# Fitting a helical minibinder to the phosphocarrier protein HPr

This site on the phosphocarrier protein HPr, from Eubacteriales, sets exposed hydrophobic side chains among serines, basic residues and open stretches of backbone. A binder has to cover the nonpolar surface while compensating for any water it displaces from the polar groups.

Target sequence: MYTKKAKVVNPLGIHGRAASVFTHTASQFSSHVFVERADDSMKKANAKSVVFVLALCLAQNDEIILSADGPDEKEAVEALIECLKTLDQAE

Starting minibinder, 64 residues: SNNKKSGLSAEEILKEAKKEFKEALKKGGKHKQIKKIAKKIIEQATEEQLEKFDKKFSEFFLKL

Folding the sequences together gives this model.
Amino acid sequence: MYTKKAKVVNPLGIHGRAASVFTHTASQFSSHVFVERADDSMKKANAKSVVFVLALCLAQNDEIILSADGPDEKEAVEALIECLKTLDQAE
Amino acid sequence: SNNKKSGLSAEEILKEAKKEFKEALKKGGKHKQIKKIAKKIIEQATEEQLEKFDKKFSEFFLKL
């Protein structure tokens, strides 16, 4: 299992198109990939599910915890961290 | 009204949710409203339906 803390920098948060880009990025990996709010660690969501990601209500400056468990777990988490940086630019 | 809509058909859940998401996103993305819509889907759908919905919603959002 590989775990990293990150921050949502996208002004509009992780909604709509940004949520789809985030979940598509996670879906490229074989590992189980999870996202949770740092202030609510009881709600770990499947990062490949756009519906569960939307339910987290991830807004700008929210701190999140990314984790993955599987053969490509490090690559998955690092790709999502990079994705979060580009979502800010794409929106 | 609970009567017909409580039938919980996958097609009805998907159609209504797409309409609600489109309205919520049209005015710049009201994330609290989007959260409420997503939670309602999670409560109404089975786990198997949610997997199919994820693909459909992801495609839908990319086209907006």

All structures and changes in binding described here come from computation, not experiment. Target residues are always identified as such, and all others belong to the binder.

In the starting design, which is the first lead, helix 1 places F21 against target L54 and L25 against target G16. Helix 2 runs from target H15 and C57 to target V51 and F52. Helix 3 contributes the hydrophobic L50, F57, F61 and L62, along with hydrogen bonds from D54 to target S49 and the neighboring backbone.

## The helices around target G16, S20 and A55

With S58→K in helix 3, predicted affinity is essentially unchanged. Lysine keeps this position's backbone hydrogen bond to target S20, adds hydrogen bonds to target S27 and the backbone of target K48, and lies along target V50. The extra contacts bring no evident benefit here, and the starting design remains the current lead.

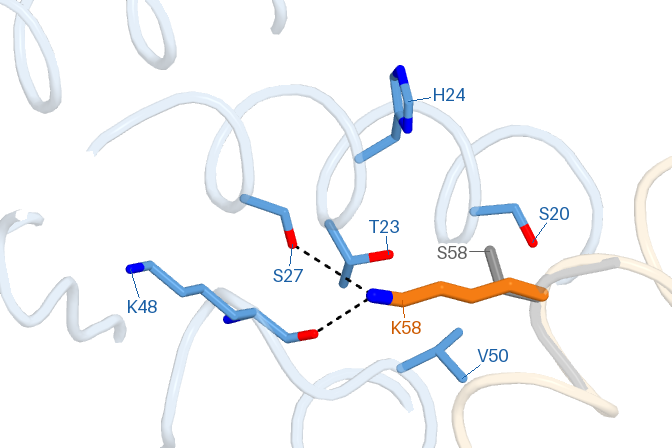
S58→K near target S20, S27, K48 and V50, with the old side chain in gray, the new one in orange and target residues in blue. Each close-up shows one of several predicted models, with close polar atoms joined by dashes; the description keeps to bonds found in a majority of the models.

The pair L25→F/K35→A is expected to enhance affinity. In helix 1, phenylalanine reaches target H15 as well as G16, while in helix 2, alanine retains lysine's contacts with target A55 and C57. The G29 backbone gains a hydrogen bond to target H15, A38 meets target V51, and K39 meets target A55. A larger ring and a smaller side chain may together let the helices sit more snugly, though neither can be credited alone. This design becomes the current lead.

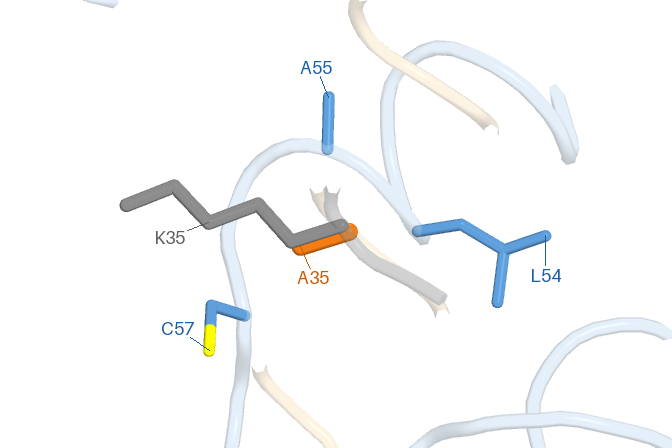
K35→A beside target L54, A55 and C57.

Predicted affinity decreases with F61→L/L62→K in helix 3. L61 still touches target G16 and V50 but falls short of target L54. K62 only grazes target R17 and S20, whereas leucine rested against that serine. F25 and G29 also lose their contacts with target H15. Thinner hydrophobic coverage is a plausible cause, and the pair is dropped.

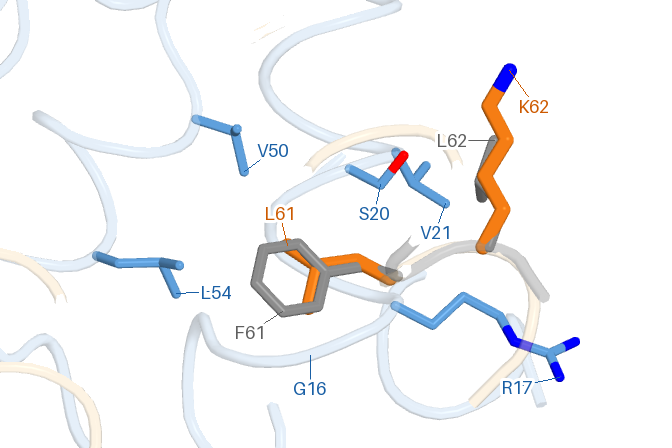
F61→L/L62→K with target G16, R17, S20, V50 and L54.

Combining S58→K/F61→L is expected to reduce affinity. K58 again bonds to target S27 and K48, and L61 again misses target L54. G29 and I34 let go of target H15, and F53 replaces F57 against target V51. Both designs containing L61 fare worse, which suggests that the aromatic ring's reach matters, although neither isolates it. The current lead stands.

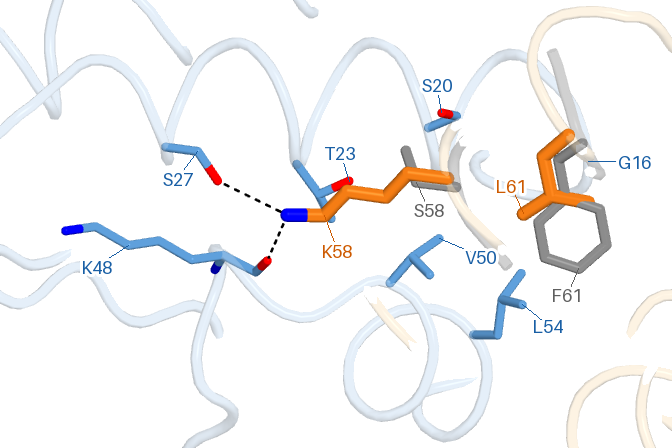
S58→K/F61→L with target G16, S20, S27, K48, V50 and L54.

## The rim from target L12 to R17

For H31→K/L64→M, predicted affinity decreases sharply. H31, early in helix 2, hydrogen-bonds to the backbone of target L12 and touches target G13, H15 and A59. Lysine simply leans on target L12 and H15. At the binder's C-terminus, the backbone hydrogen bond to target R17 gives way to a marginal contact, and elsewhere F25 loses target H15. With separate regions disturbed, the loss cannot be assigned to either mutation, and neither is kept.

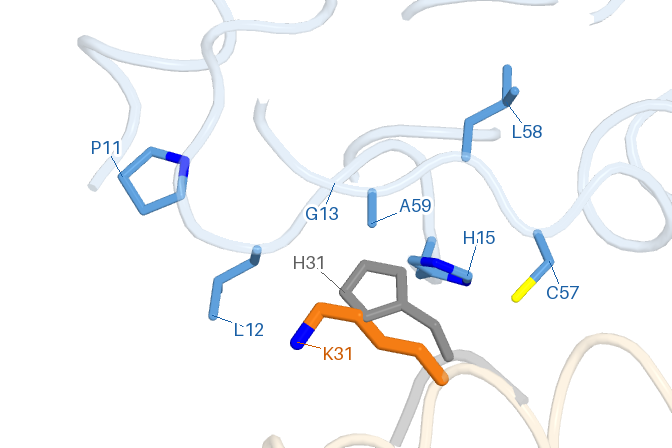
H31→K among target L12, G13, H15 and A59.

S58→K alone, now on the L25→F/K35→A background, leaves predicted affinity about level. Lysine reaches beyond serine to bond with target S27 and the backbone of target K48, and it touches target T23 and V50. The cost of ordering and desolvating a flexible, charged side chain may offset these contacts. The current lead is retained.

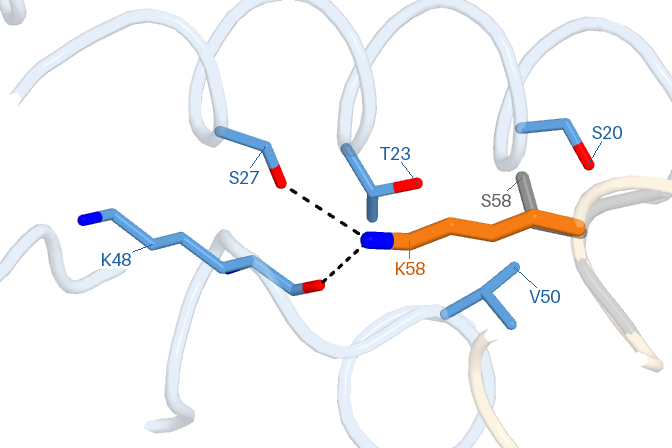
S58→K with target S20, T23, S27, K48 and V50.

H31→P is expected to have little effect on affinity. Proline keeps only the contact with target A59, giving up the hydrogen bond to target L12 and the contacts with target G13 and H15. Histidine's interactions therefore appear dispensable, or are perhaps balanced by proline's suitability for the start of a helix. The mutation is not carried forward.

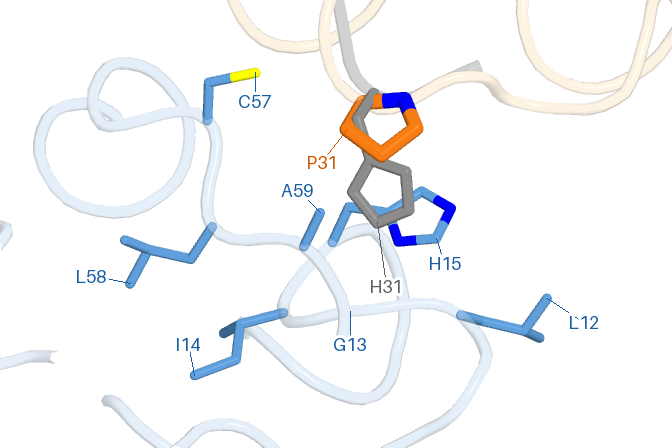
H31→P near target L12, G13, H15 and A59.

Predicted affinity holds steady with Q33→K in helix 2. Neither side chain makes a lasting contact with the target, so the added charge probably faces solvent. The current lead keeps Q33.

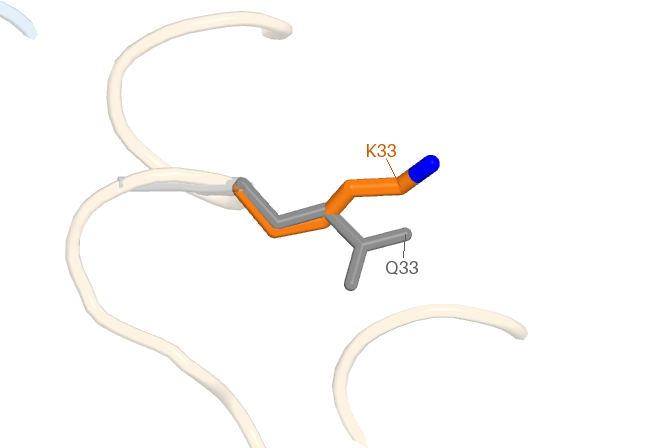
Q33→K, with no target residue close enough to be drawn.

The loop mutation G29→I makes no clear difference to predicted affinity. Glycine's backbone hydrogen bond to target H15 is exchanged for isoleucine contacts with target L12 and H15, while F25 loses its contact with that histidine. The gains and losses may cancel, and G29 stays.

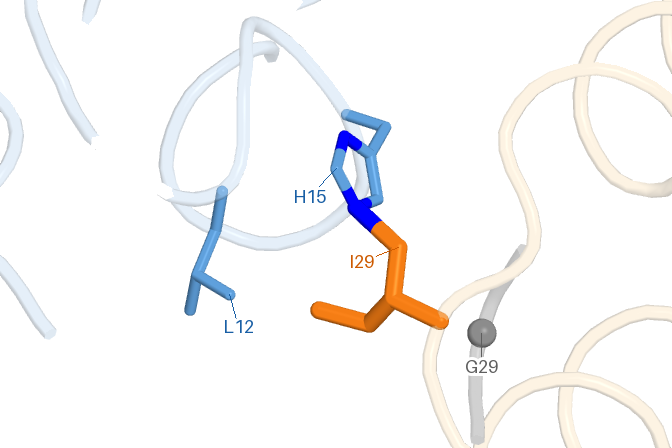
G29→I beside target L12 and H15.

At the C-terminus, L64→V is expected to reduce affinity. The L64 backbone hydrogen-bonds to target R17, but valine has no persistent partner, and F25 again loses target H15. Because the lost bond comes from the main chain, valine's branching may act indirectly, by changing the conformation of the terminus. Leucine is retained.

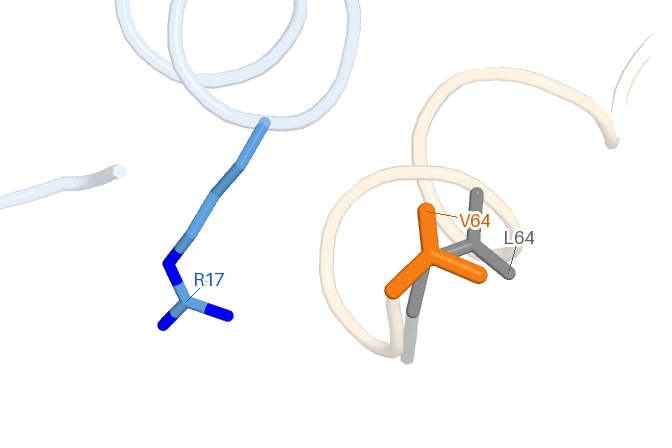
L64→V with target R17.

## The hydrophobic patch from target V51 to C57

With K39→V in helix 2, predicted affinity stays much the same. Lysine rests against target A55, which the shorter valine only brushes. That contact seems to contribute little, and the current lead is unchanged.

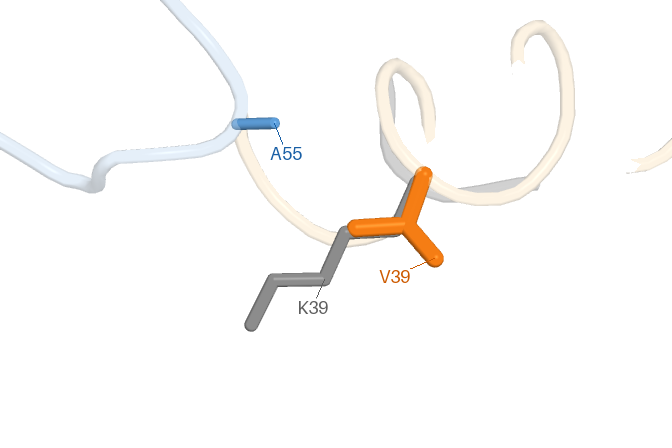
K39→V near target A55.

Predicted affinity increases with F53→I in helix 3. Phenylalanine has no stable target contact, isoleucine only skims target V51, and F57 loses its own contact with that valine. These contacts do not explain the gain, though altered packing between the binder's helices is one possibility. I53 joins the current lead.

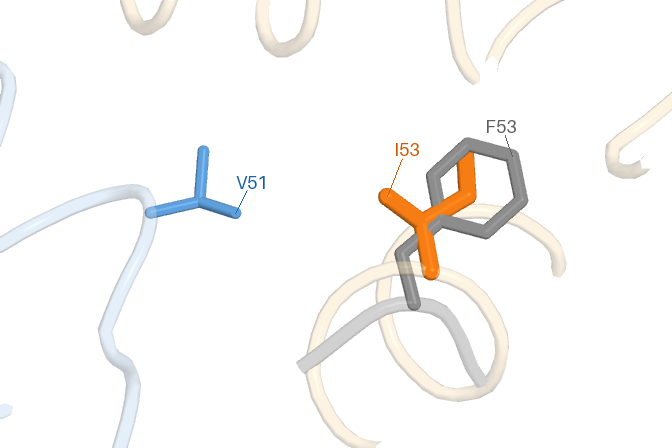
F53→I near target V51.

A35→T is expected to reduce affinity greatly. Threonine preserves the contacts with target A55 and C57 and adds a hydrogen bond to the backbone of target L54. In helix 3, F57 gains target V50 and S58 gains a hydrogen bond to target S20. Helix 1, however, disengages: F21 loses target L54, and F25 loses target H15 and G16. A side chain branched close to the backbone may shift how the binder sits, at a cost that the new bonds cannot repay. A35 is kept.

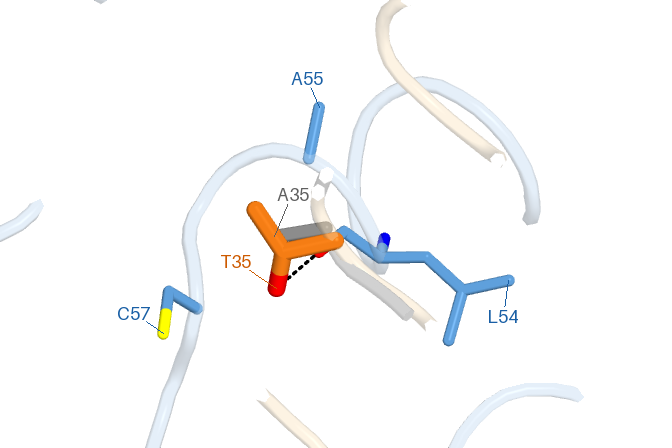
A35→T beside target L54, A55 and C57.

With F25→H/A35→I, predicted affinity decreases steeply. The more polar histidine keeps none of phenylalanine's hold on target H15 and G16, and isoleucine touches target C57 but no longer A55. F21, G29 and H31 lose target L54, H15 and A59, respectively, although S58 gains contacts with target S20 and V50. The resemblance to A35→T suggests that β-branching fits poorly at position 35, but H25 may share the blame. Both mutations are discarded.

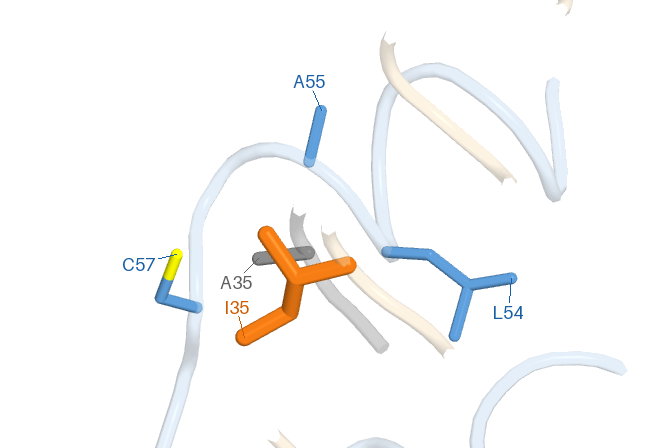
A35→I beside target L54, A55 and C57.

The truncation L50→A in helix 3 is expected to reduce affinity. Leucine lies against the ring of target F52, which alanine cannot reach. This probably leaves nonpolar surface exposed, and the current lead keeps L50.

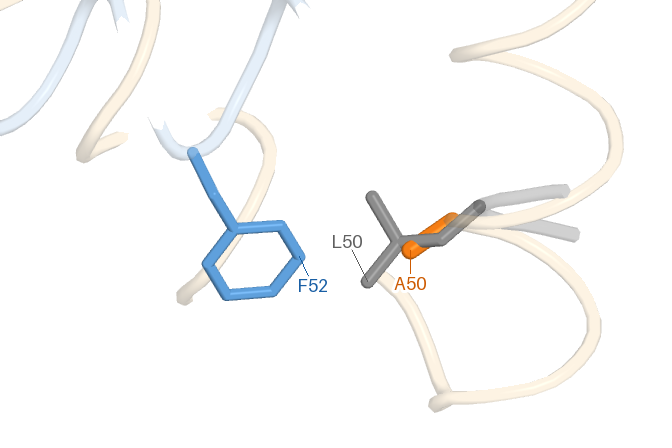
L50→A with target F52.

## Polar groups along helix 3

Predicted affinity decreases with D54→E. Both acids hydrogen-bond to target S49 and the backbone of target V50 and V51, and F57 regains target V51, so the contacts do not account for the loss. The longer glutamate may pay more in strain or lost flexibility to make the same bonds. Aspartate remains.

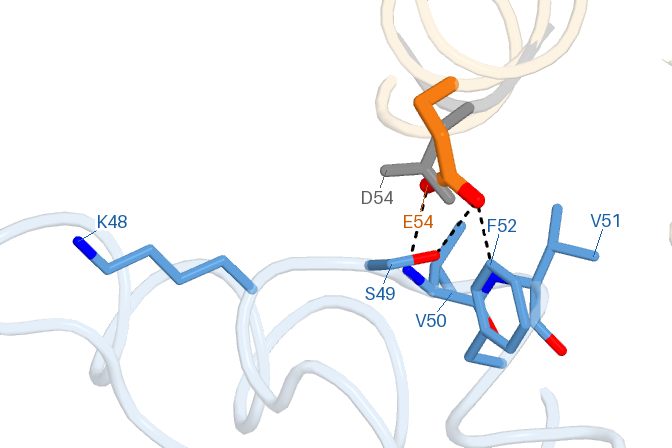
D54→E beside target S49, V50 and V51.

On the current lead, which now contains I53, S58→K is expected to enhance affinity. Lysine preserves the backbone bond to target S20, adds bonds to target S27 and the backbone of target K48, and lays its aliphatic stem against target V50. Much the same contacts brought no gain on the earlier backgrounds, so they do not explain the difference. The benefit may depend on how helix 3 sits when I53 is present. K58 is carried forward.

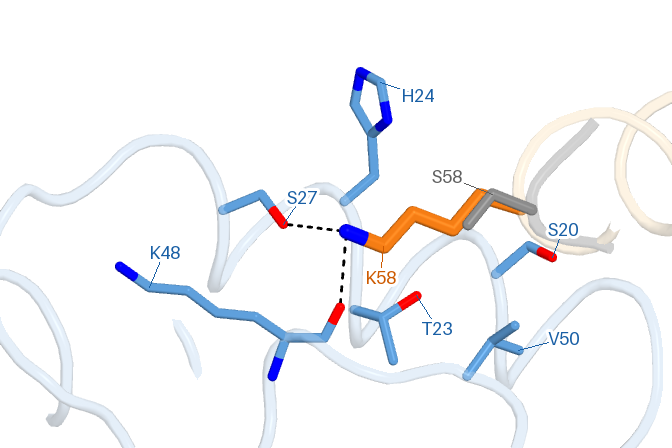
S58→K with target S20, S27, K48 and V50.

For K32→S/L62→E, predicted affinity decreases. Position 32 in helix 2 is only marginally in contact with target C57, before and after. At position 62, leucine's close fit against target S20 becomes a glancing approach to target R17 and S20, with no steady salt bridge to the arginine. Together with the earlier L62→K design, this hints that charge suits the position poorly, though each case includes another mutation. The pair is not adopted.

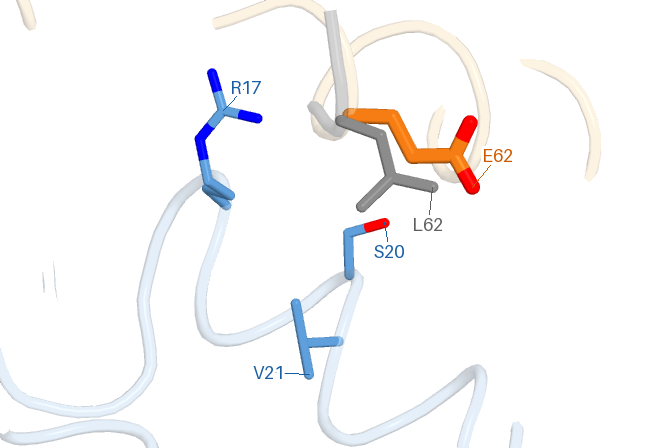
L62→E near target R17, S20 and V21.

## The interface as a whole

The best design carries L25→F/K35→A/F53→I/S58→K. Its predicted affinity is far higher than that of the starting design, and its interface is modelled with confidence.

Final sequence: SNNKKSGLSAEEILKEAKKEFKEAFKKGGKHKQIAKIAKKIIEQATEEQLEKIDKKFKEFFLKL

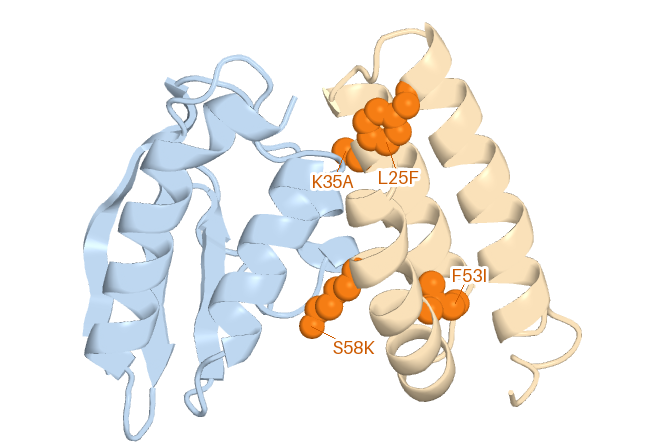
The final complex, with the target in pale blue, the binder in pale orange and the side chains that differ from the start as orange spheres.

The predictions favor a binder that covers target V50, V51, F52, L54 and A55 with nonpolar side chains, here F21, I34, A38, I41, I42, L50 and F61. Position 50 needs enough length to reach target F52. Paired mutations also point to phenylalanine at 25 and 61, alanine at 35 and leucine at 62. For the polar groups, the predictions favor the short aspartate at 54 against target S49 and the adjacent backbone and, with isoleucine at 53, a lysine at 58 that reaches target S27 and K48.

Positions 29, 31, 33 and 39 tolerate the replacements tried. The predictions disfavor β-branched residues at 35 most strongly, and they also count against glutamate at 54, valine at 64 and, less certainly, charge at 62. Above all, they favor side chains that keep all three helices seated on the target over those that add a hydrogen bond at the expense of that fit.